Interviewer: What chemical problem does this site pose?

Designer: The target, a nucleotidyltransferase from Eubacteriales, offers a mostly helical surface where hydrophobic side chains sit among charged ones. Our nanobody must cover the former while leaving the latter water or polar partners. All structures and binding effects here are computed and would need experimental confirmation.

Interviewer: The target sequence is: MKKFEHYCSNLNVLSRAGQEDLTNEFIIGGIIDKFHIQFELGWKVLKELLKYEGRQEGNTGSPREILKAAYSIYGFLDEEIWLSMLKSRNSMTNIYDGIEAQKLVHVILDSYIPEFIRLRDNLQKRYPSLVETL

The starting nanobody is: QVQLQESGGGLVQPGGSLRLSCAASGSTLSRYINGWYRQVPGKERELVATIGVNGRTEFADSARGRFTISRGNAKNTVYLQMNNLKPEDTAVYYCWSLSPLDLDDFTWGQGTQVTVSS

Predicted structure:
Amino acid sequence: MKKFEHYCSNLNVLSRAGQEDLTNEFIIGGIIDKFHIQFELGWKVLKELLKYEGRQEGNTGSPREILKAAYSIYGFLDEEIWLSMLKSRNSMTNIYDGIEAQKLVHVILDSYIPEFIRLRDNLQKRYPSLVETL
Amino acid sequence: QVQLQESGGGLVQPGGSLRLSCAASGSTLSRYINGWYRQVPGKERELVATIGVNGRTEFADSARGRFTISRGNAKNTVYLQMNNLKPEDTAVYYCWSLSPLDLDDFTWGQGTQVTVSS
């Protein structure tokens, strides 16, 4: 699955974010950008898997509907964290330089990156031939 | 509602040490991301140190190697140990608390003055 390959590639970079100078505005901006890409790849991977599993929810374009359906099938997902990611991705009025951006980076490091890694590891385990061919 | 109270600030000579405390009520700090900002008058607040829910710590370059951050869960308190203080460390230090699930669940303390002067 090309989407899963991109998911893993972007995550390899994002997962090292905590090693950078998190007071640097360009580093903060880069982490937030990579989070947005990672989240988009994540829910779209789940959408393709729902279609692969024959679920009608996989035909919708709504991230919220995809995440809800995915949670019911994939017990390893932390629904609360994924909904928090969606809220963070959808909230543009509070994300700017300084304190608000640093707050998001802290949540990305503490909550979101571990959940992205958990998704990667569980999908590799459940779908070993699918992720190998893509 | 989380409420935060800082203590431990004061006047110290260059090279000296201070330990700041941030006591919380209304929540359990071990379930939150915590840290310290500082503010020099006329400038924006800047990050000093962070401690995550999982205990991961992070520091501004100006603080790395001189400061440590820790959490005392029994006392529901976050500490900032500041060693080898320099005049440029002079600022008001604010502790803060942030939900790892909700950016709107964010609280500042009232601040404590640190002055490094000979």

Numbering runs sequentially along each chain, without an antibody scheme. Would Glu58Asp, in the binder's CDR2, strengthen its grip?

Designer: No, predicted binding stays roughly where it was. Glutamate rests against target Leu22, while the shorter aspartate keeps the charge and hardly reaches it. The parent sequence, our best so far, stands.

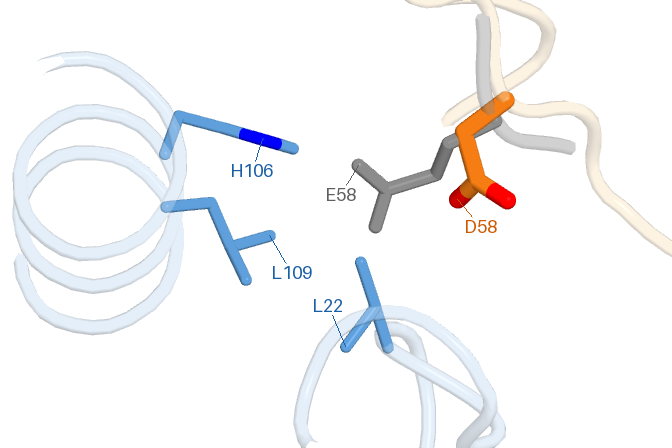
Glu58Asp is shown with the old side chain gray, the new one orange, and target Leu22, His106 and Leu109 blue. Only one of the repeated predictions is pictured each time, with dashes for its possible hydrogen bonds; only those that persist from model to model count as bonds in the text.

Interviewer: Predict how Ile33Thr in CDR1, together with Gly52Arg in CDR2, affects complex formation.

Designer: It is predicted to be strongly disfavoured, so both are dropped. Isoleucine covers target His106, Val107 and Asp110; threonine keeps His106 and hydrogen-bonds to Asp110. Arginine reaches target Leu109, but binder Leu47 leaves His106 and binder Val53 loses its backbone bond to Asp110. This variant cannot apportion the blame.

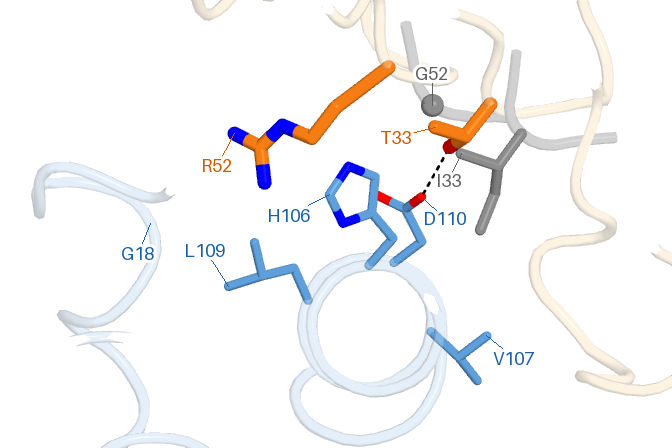
Ile33Thr and Gly52Arg appear with target Gly18, His106, Val107, Leu109 and Asp110.

Interviewer: Does Ile33Tyr favour or disfavour binding?

Designer: It strongly disfavours predicted binding. No reliable pose emerges, so I can only infer that the ring is too bulky for isoleucine's place against the helix.

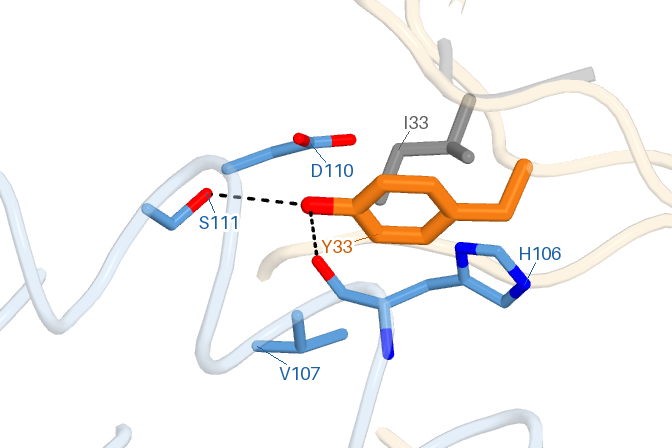
Ile33Tyr appears with target His106, Val107, Asp110 and Ser111.

Interviewer: Sort Leu103Asn, in CDR3: stronger binder, weaker binder or no change?

Designer: A much weaker binder, by prediction. Leucine lies against target Lys103, Leu104 and Val107, with a backbone hydrogen bond to Lys103. The asparagine variant cannot be placed confidently, probably because a polar amide suits this greasy patch poorly.

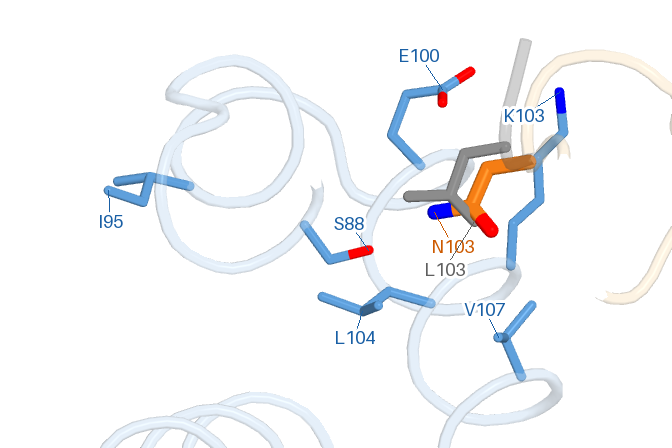
Leu103Asn appears with target residues including Lys103, Leu104 and Val107.

Interviewer: Any binding benefit from Glu58Ile?

Designer: Yes, a predicted benefit, and it enters the parent sequence. Both side chains touch target Leu22, so the contacts alone don't explain it. Shedding a negative charge may help at a site containing target Asp21 and Asp110.

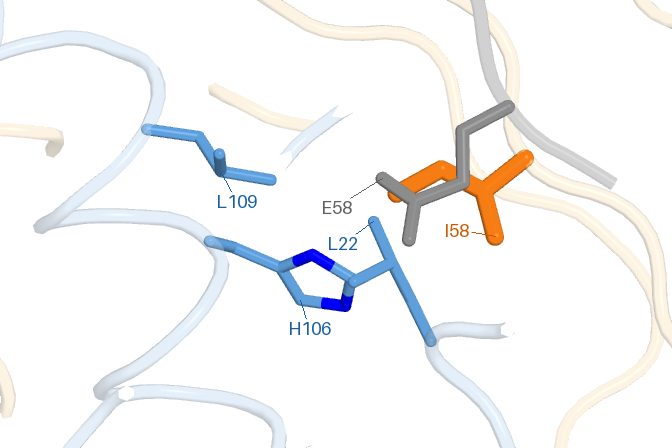
Glu58Ile appears with target Leu22, His106 and Leu109.

Interviewer: Would Leu101Ile, in CDR3, tighten the grip?

Designer: No, modelled binding is about level, so leucine stays. Isoleucine loses target Ile81 but retains the Glu80 contact and the backbone hydrogen bond to Ser84, suggesting some freedom of shape here.

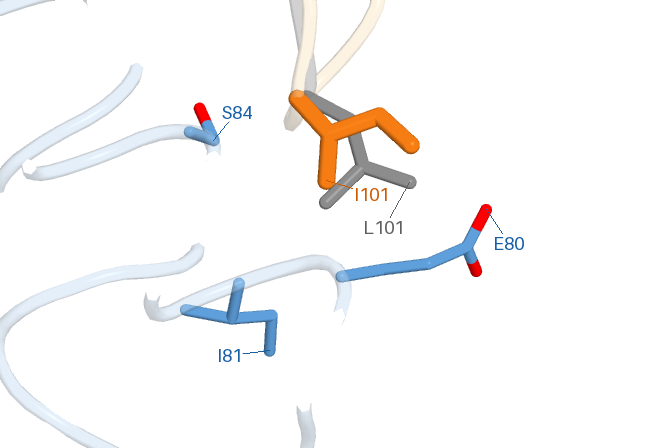
Leu101Ile appears with target Glu80, Ile81 and Ser84.

Interviewer: What does Val53Thr, in CDR2, do to complex formation?

Designer: It is predicted to favour it, and the change is kept. Threonine preserves valine's backbone hydrogen bond to target Asp110, adds another and packs against that residue. Its hydroxyl plausibly gives the carboxylate a partner with little change in size.

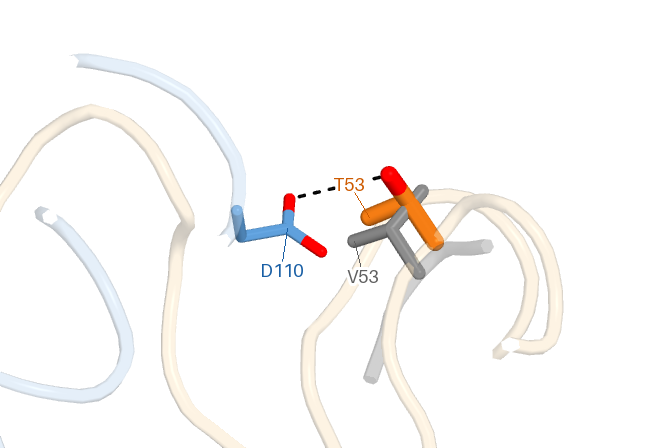
Val53Thr appears with target Asp110.

Interviewer: Does Asn54Ser, next door, favour or disfavour binding?

Designer: Neither, in the predictions. Both small polar residues only graze target Asp110, and asparagine stays.

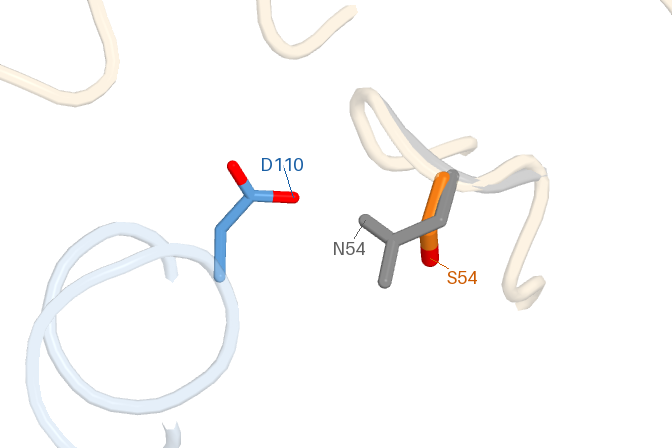
Asn54Ser appears with target Asp110.

Interviewer: Stronger, weaker or no change for Leu29Ile, in CDR1?

Designer: No real change is predicted. Neither isomer makes lasting contact with the target, and the parent sequence stands.

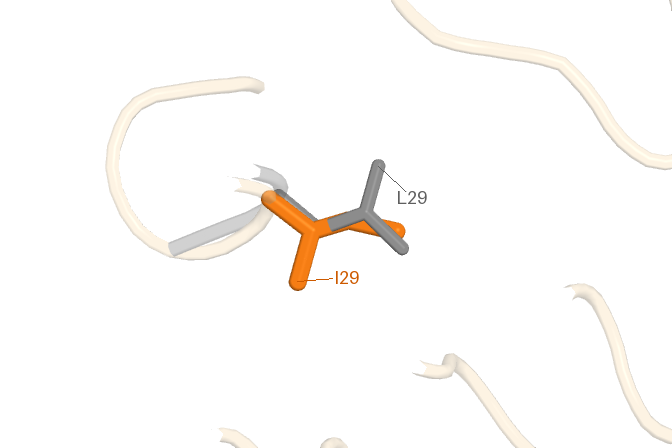
Leu29Ile appears with no target residue close enough to draw.

Interviewer: Any benefit from Leu98Met with Phe106Trp, both in CDR3?

Designer: None, the pair is a predicted liability and is dropped. Methionine adds target His106 to leucine's contacts with Lys103 and Val107, while either aromatic ring leans on target Lys103. Those contacts don't explain the loss, and neither change is isolated.

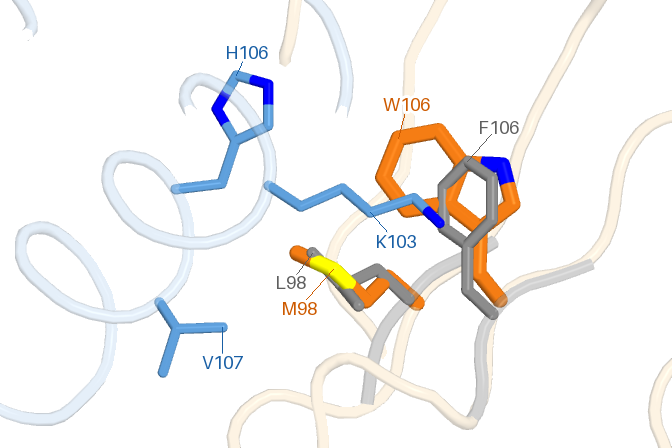
Leu98Met and Phe106Trp appear with target Lys103, His106 and Val107.

Interviewer: Would Ile58Asn, together with Trp96Phe in CDR3, strengthen the grip?

Designer: Yes, predicted binding strengthens, and both join the parent sequence. Asparagine keeps target Leu22 and adds a hydrogen bond to the backbone of target Gly18. Phenylalanine meets target His106, as tryptophan does. Binder Tyr37 gains packing against target Gln102 and a hydrogen bond to His106, which binder Leu98 now touches too. The smaller ring may let its neighbours settle closer, but neither change can be credited alone.

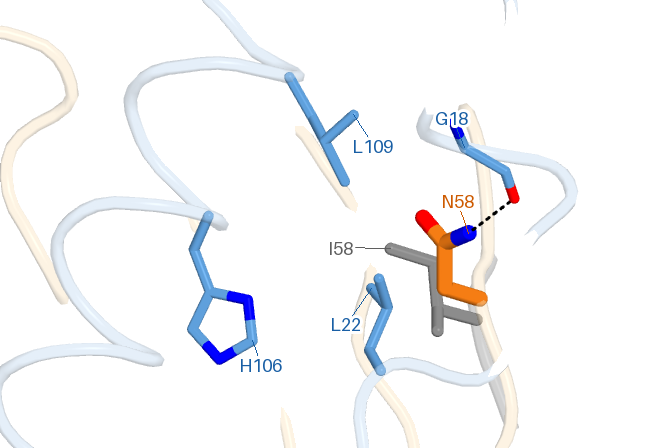
Ile58Asn appears with target Gly18, Leu22, His106 and Leu109.

Interviewer: Predict the effect of Ile33Thr by itself.

Designer: Complex formation is predicted to be strongly disfavoured, so isoleucine stays. Threonine trades packing on target His106, Val107 and Asp110 for a hydrogen bond to Asp110. Binder Asn58 also bonds to Asp110, and binder Pro100 gains a backbone bond to target Ser84, but binder Thr53 loses its whole hold on Asp110. The new polar contacts apparently cannot replace what is lost.

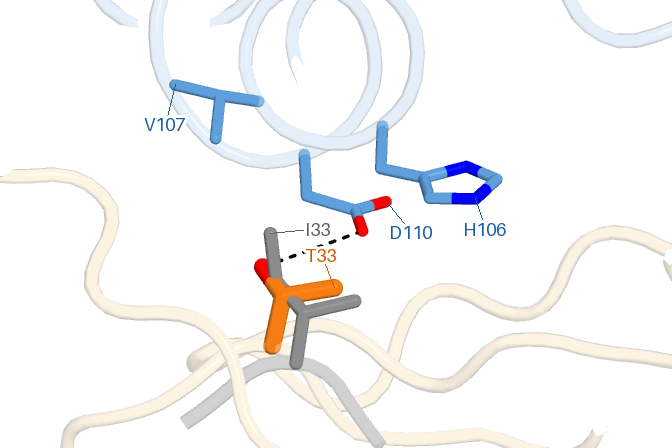
Ile33Thr appears with target His106, Val107 and Asp110.

Interviewer: Does Arg56Ser, in CDR2, help or hinder binding?

Designer: It is predicted to do neither, and isn't kept. Neither residue steadily engages the target, and a new hydrogen bond from binder Asn58 to the backbone of target Glu20 brings no evident gain.

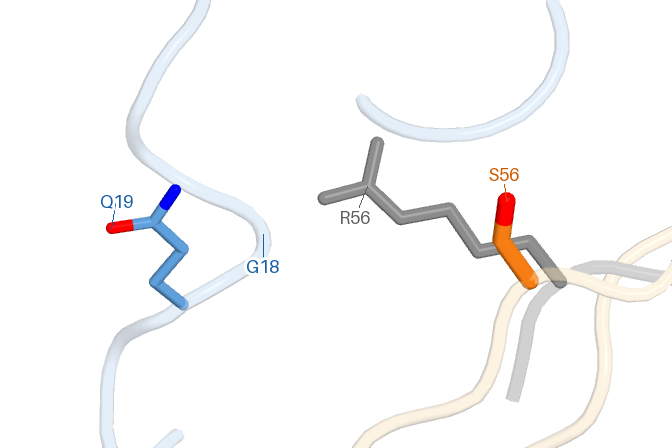
Arg56Ser appears with target Gly18 and Gln19.

Interviewer: How would you sort Leu98Gln: stronger, weaker or unchanged?

Designer: About unchanged, as computed, so leucine remains. Glutamine keeps target Lys103 and His106, loses Val107 and hydrogen-bonds to the Lys103 backbone, while binder Leu103 stops packing against that lysine. Gains and losses may cancel.

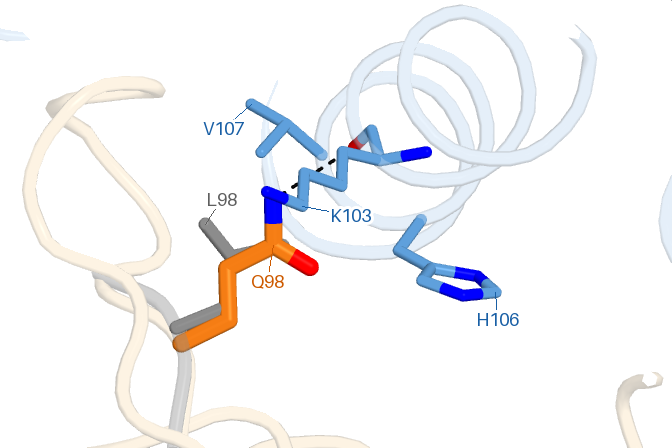
Leu98Gln appears with target Lys103, His106 and Val107.

Interviewer: Any benefit from Asp102Leu, in CDR3?

Designer: No predicted benefit, no harm, and aspartate stays. Leucine finds no stable contact, and the salt bridges from binder Asp102 and Asp104 to target Lys87 both vanish. They may be worth little because water competes for those charges.

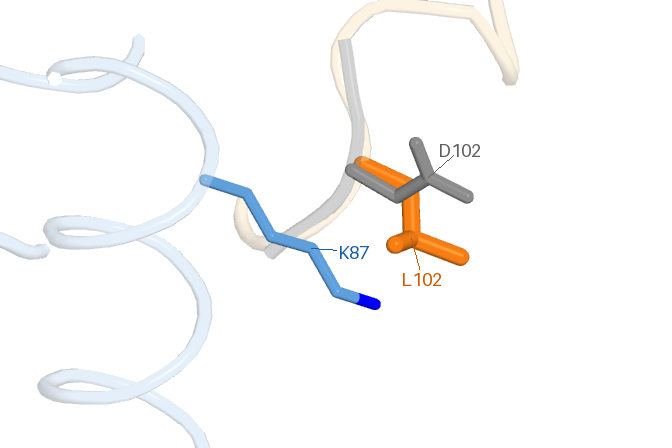
Asp102Leu appears with target Lys87.

Interviewer: Would Ser99Val, in the same loop, strengthen the grip?

Designer: No, it weakens the predicted grip and is dropped. Serine only brushes target Val107, and valine makes no steady contact. Yet binder Leu98 loses target His106, and binder Pro100 and Leu101 lose their backbone bonds to target Ser111 and Ser84. I infer that the branched side chain reshapes the loop.

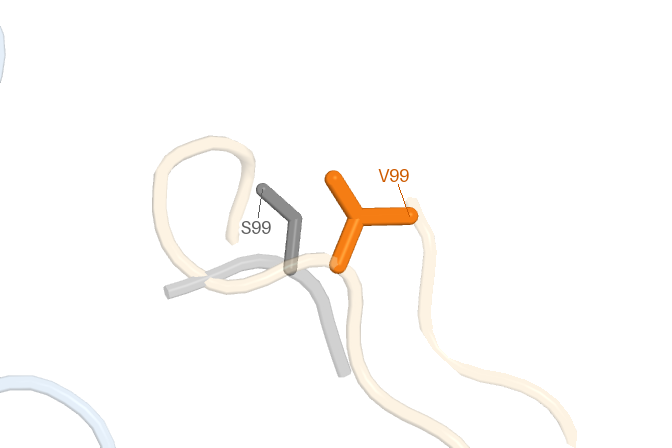
Ser99Val appears with no target residue close enough to draw.

Interviewer: What do you predict for Arg56His?

Designer: It is expected to leave complex formation essentially unaffected. Histidine, like arginine, has no persistent target partner, so the parent sequence stands.

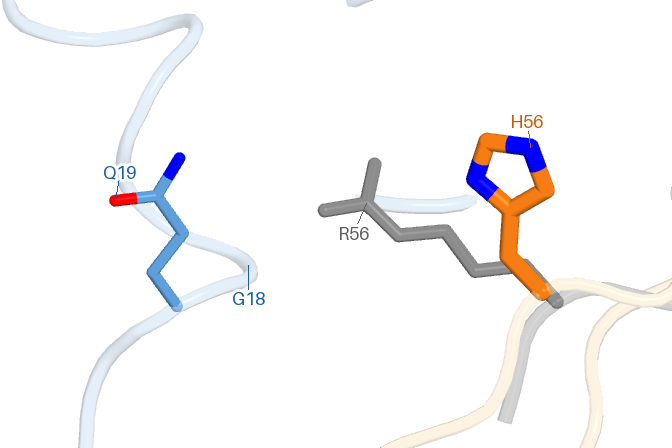
Arg56His appears with target Gly18 and Gln19.

Interviewer: Does Asn58Lys favour or disfavour binding?

Designer: Neither, by prediction, so asparagine stays. Lysine preserves the contact with target Leu22 and the hydrogen bond to the Gly18 backbone, and also packs against Gly18. That fits the idea that avoiding negative charge matters more here than exact shape.

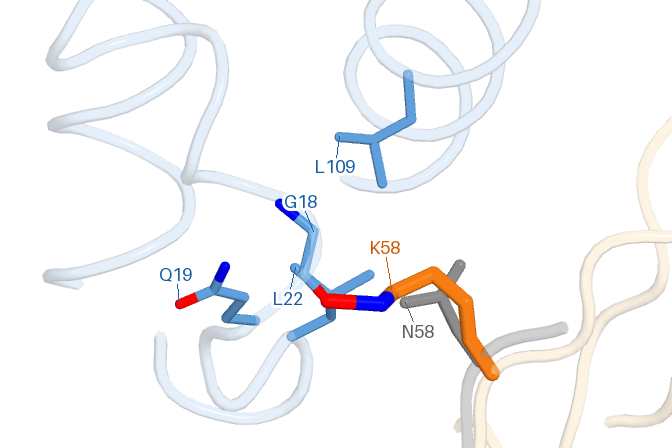
Asn58Lys appears with target Gly18, Gln19, Leu22 and Leu109.

Interviewer: Which design is best overall?

Designer: The one carrying Val53Thr, Glu58Asn and Trp96Phe. It is predicted to bind far better than the start, with a confidently modelled interface.

Its sequence is: QVQLQESGGGLVQPGGSLRLSCAASGSTLSRYINGWYRQVPGKERELVATIGTNGRTNFADSARGRFTISRGNAKNTVYLQMNNLKPEDTAVYYCFSLSPLDLDDFTWGQGTQVTVSS

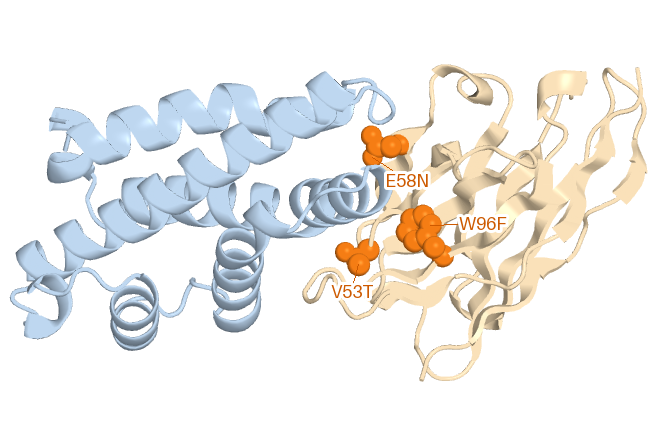
The final complex shows the target pale blue, the binder pale orange and the side chains that differ from the start as orange spheres.

Interviewer: So what does this target want from a binder?

Designer: The predictions favour hydrophobic cover along the target helix from Lys103 to Asp110, especially from binder Ile33 and Leu103. Around that core, they favour threonine at binder position 53 to hydrogen-bond with target Asp110, and a non-acidic residue at 58 that reaches target Leu22. Binder Phe96 and Tyr37 engage target His106, though phenylalanine's support comes only in combination with Asn58.

They disfavour threonine or tyrosine at binder position 33, asparagine at 103, and Met98 paired with Trp106. They also prefer serine to valine at 99, apparently to preserve CDR3's backbone hydrogen bonds. Positions 29, 54, 56, 101 and 102 tolerate the changes tried, and the salt bridges to target Lys87 look dispensable.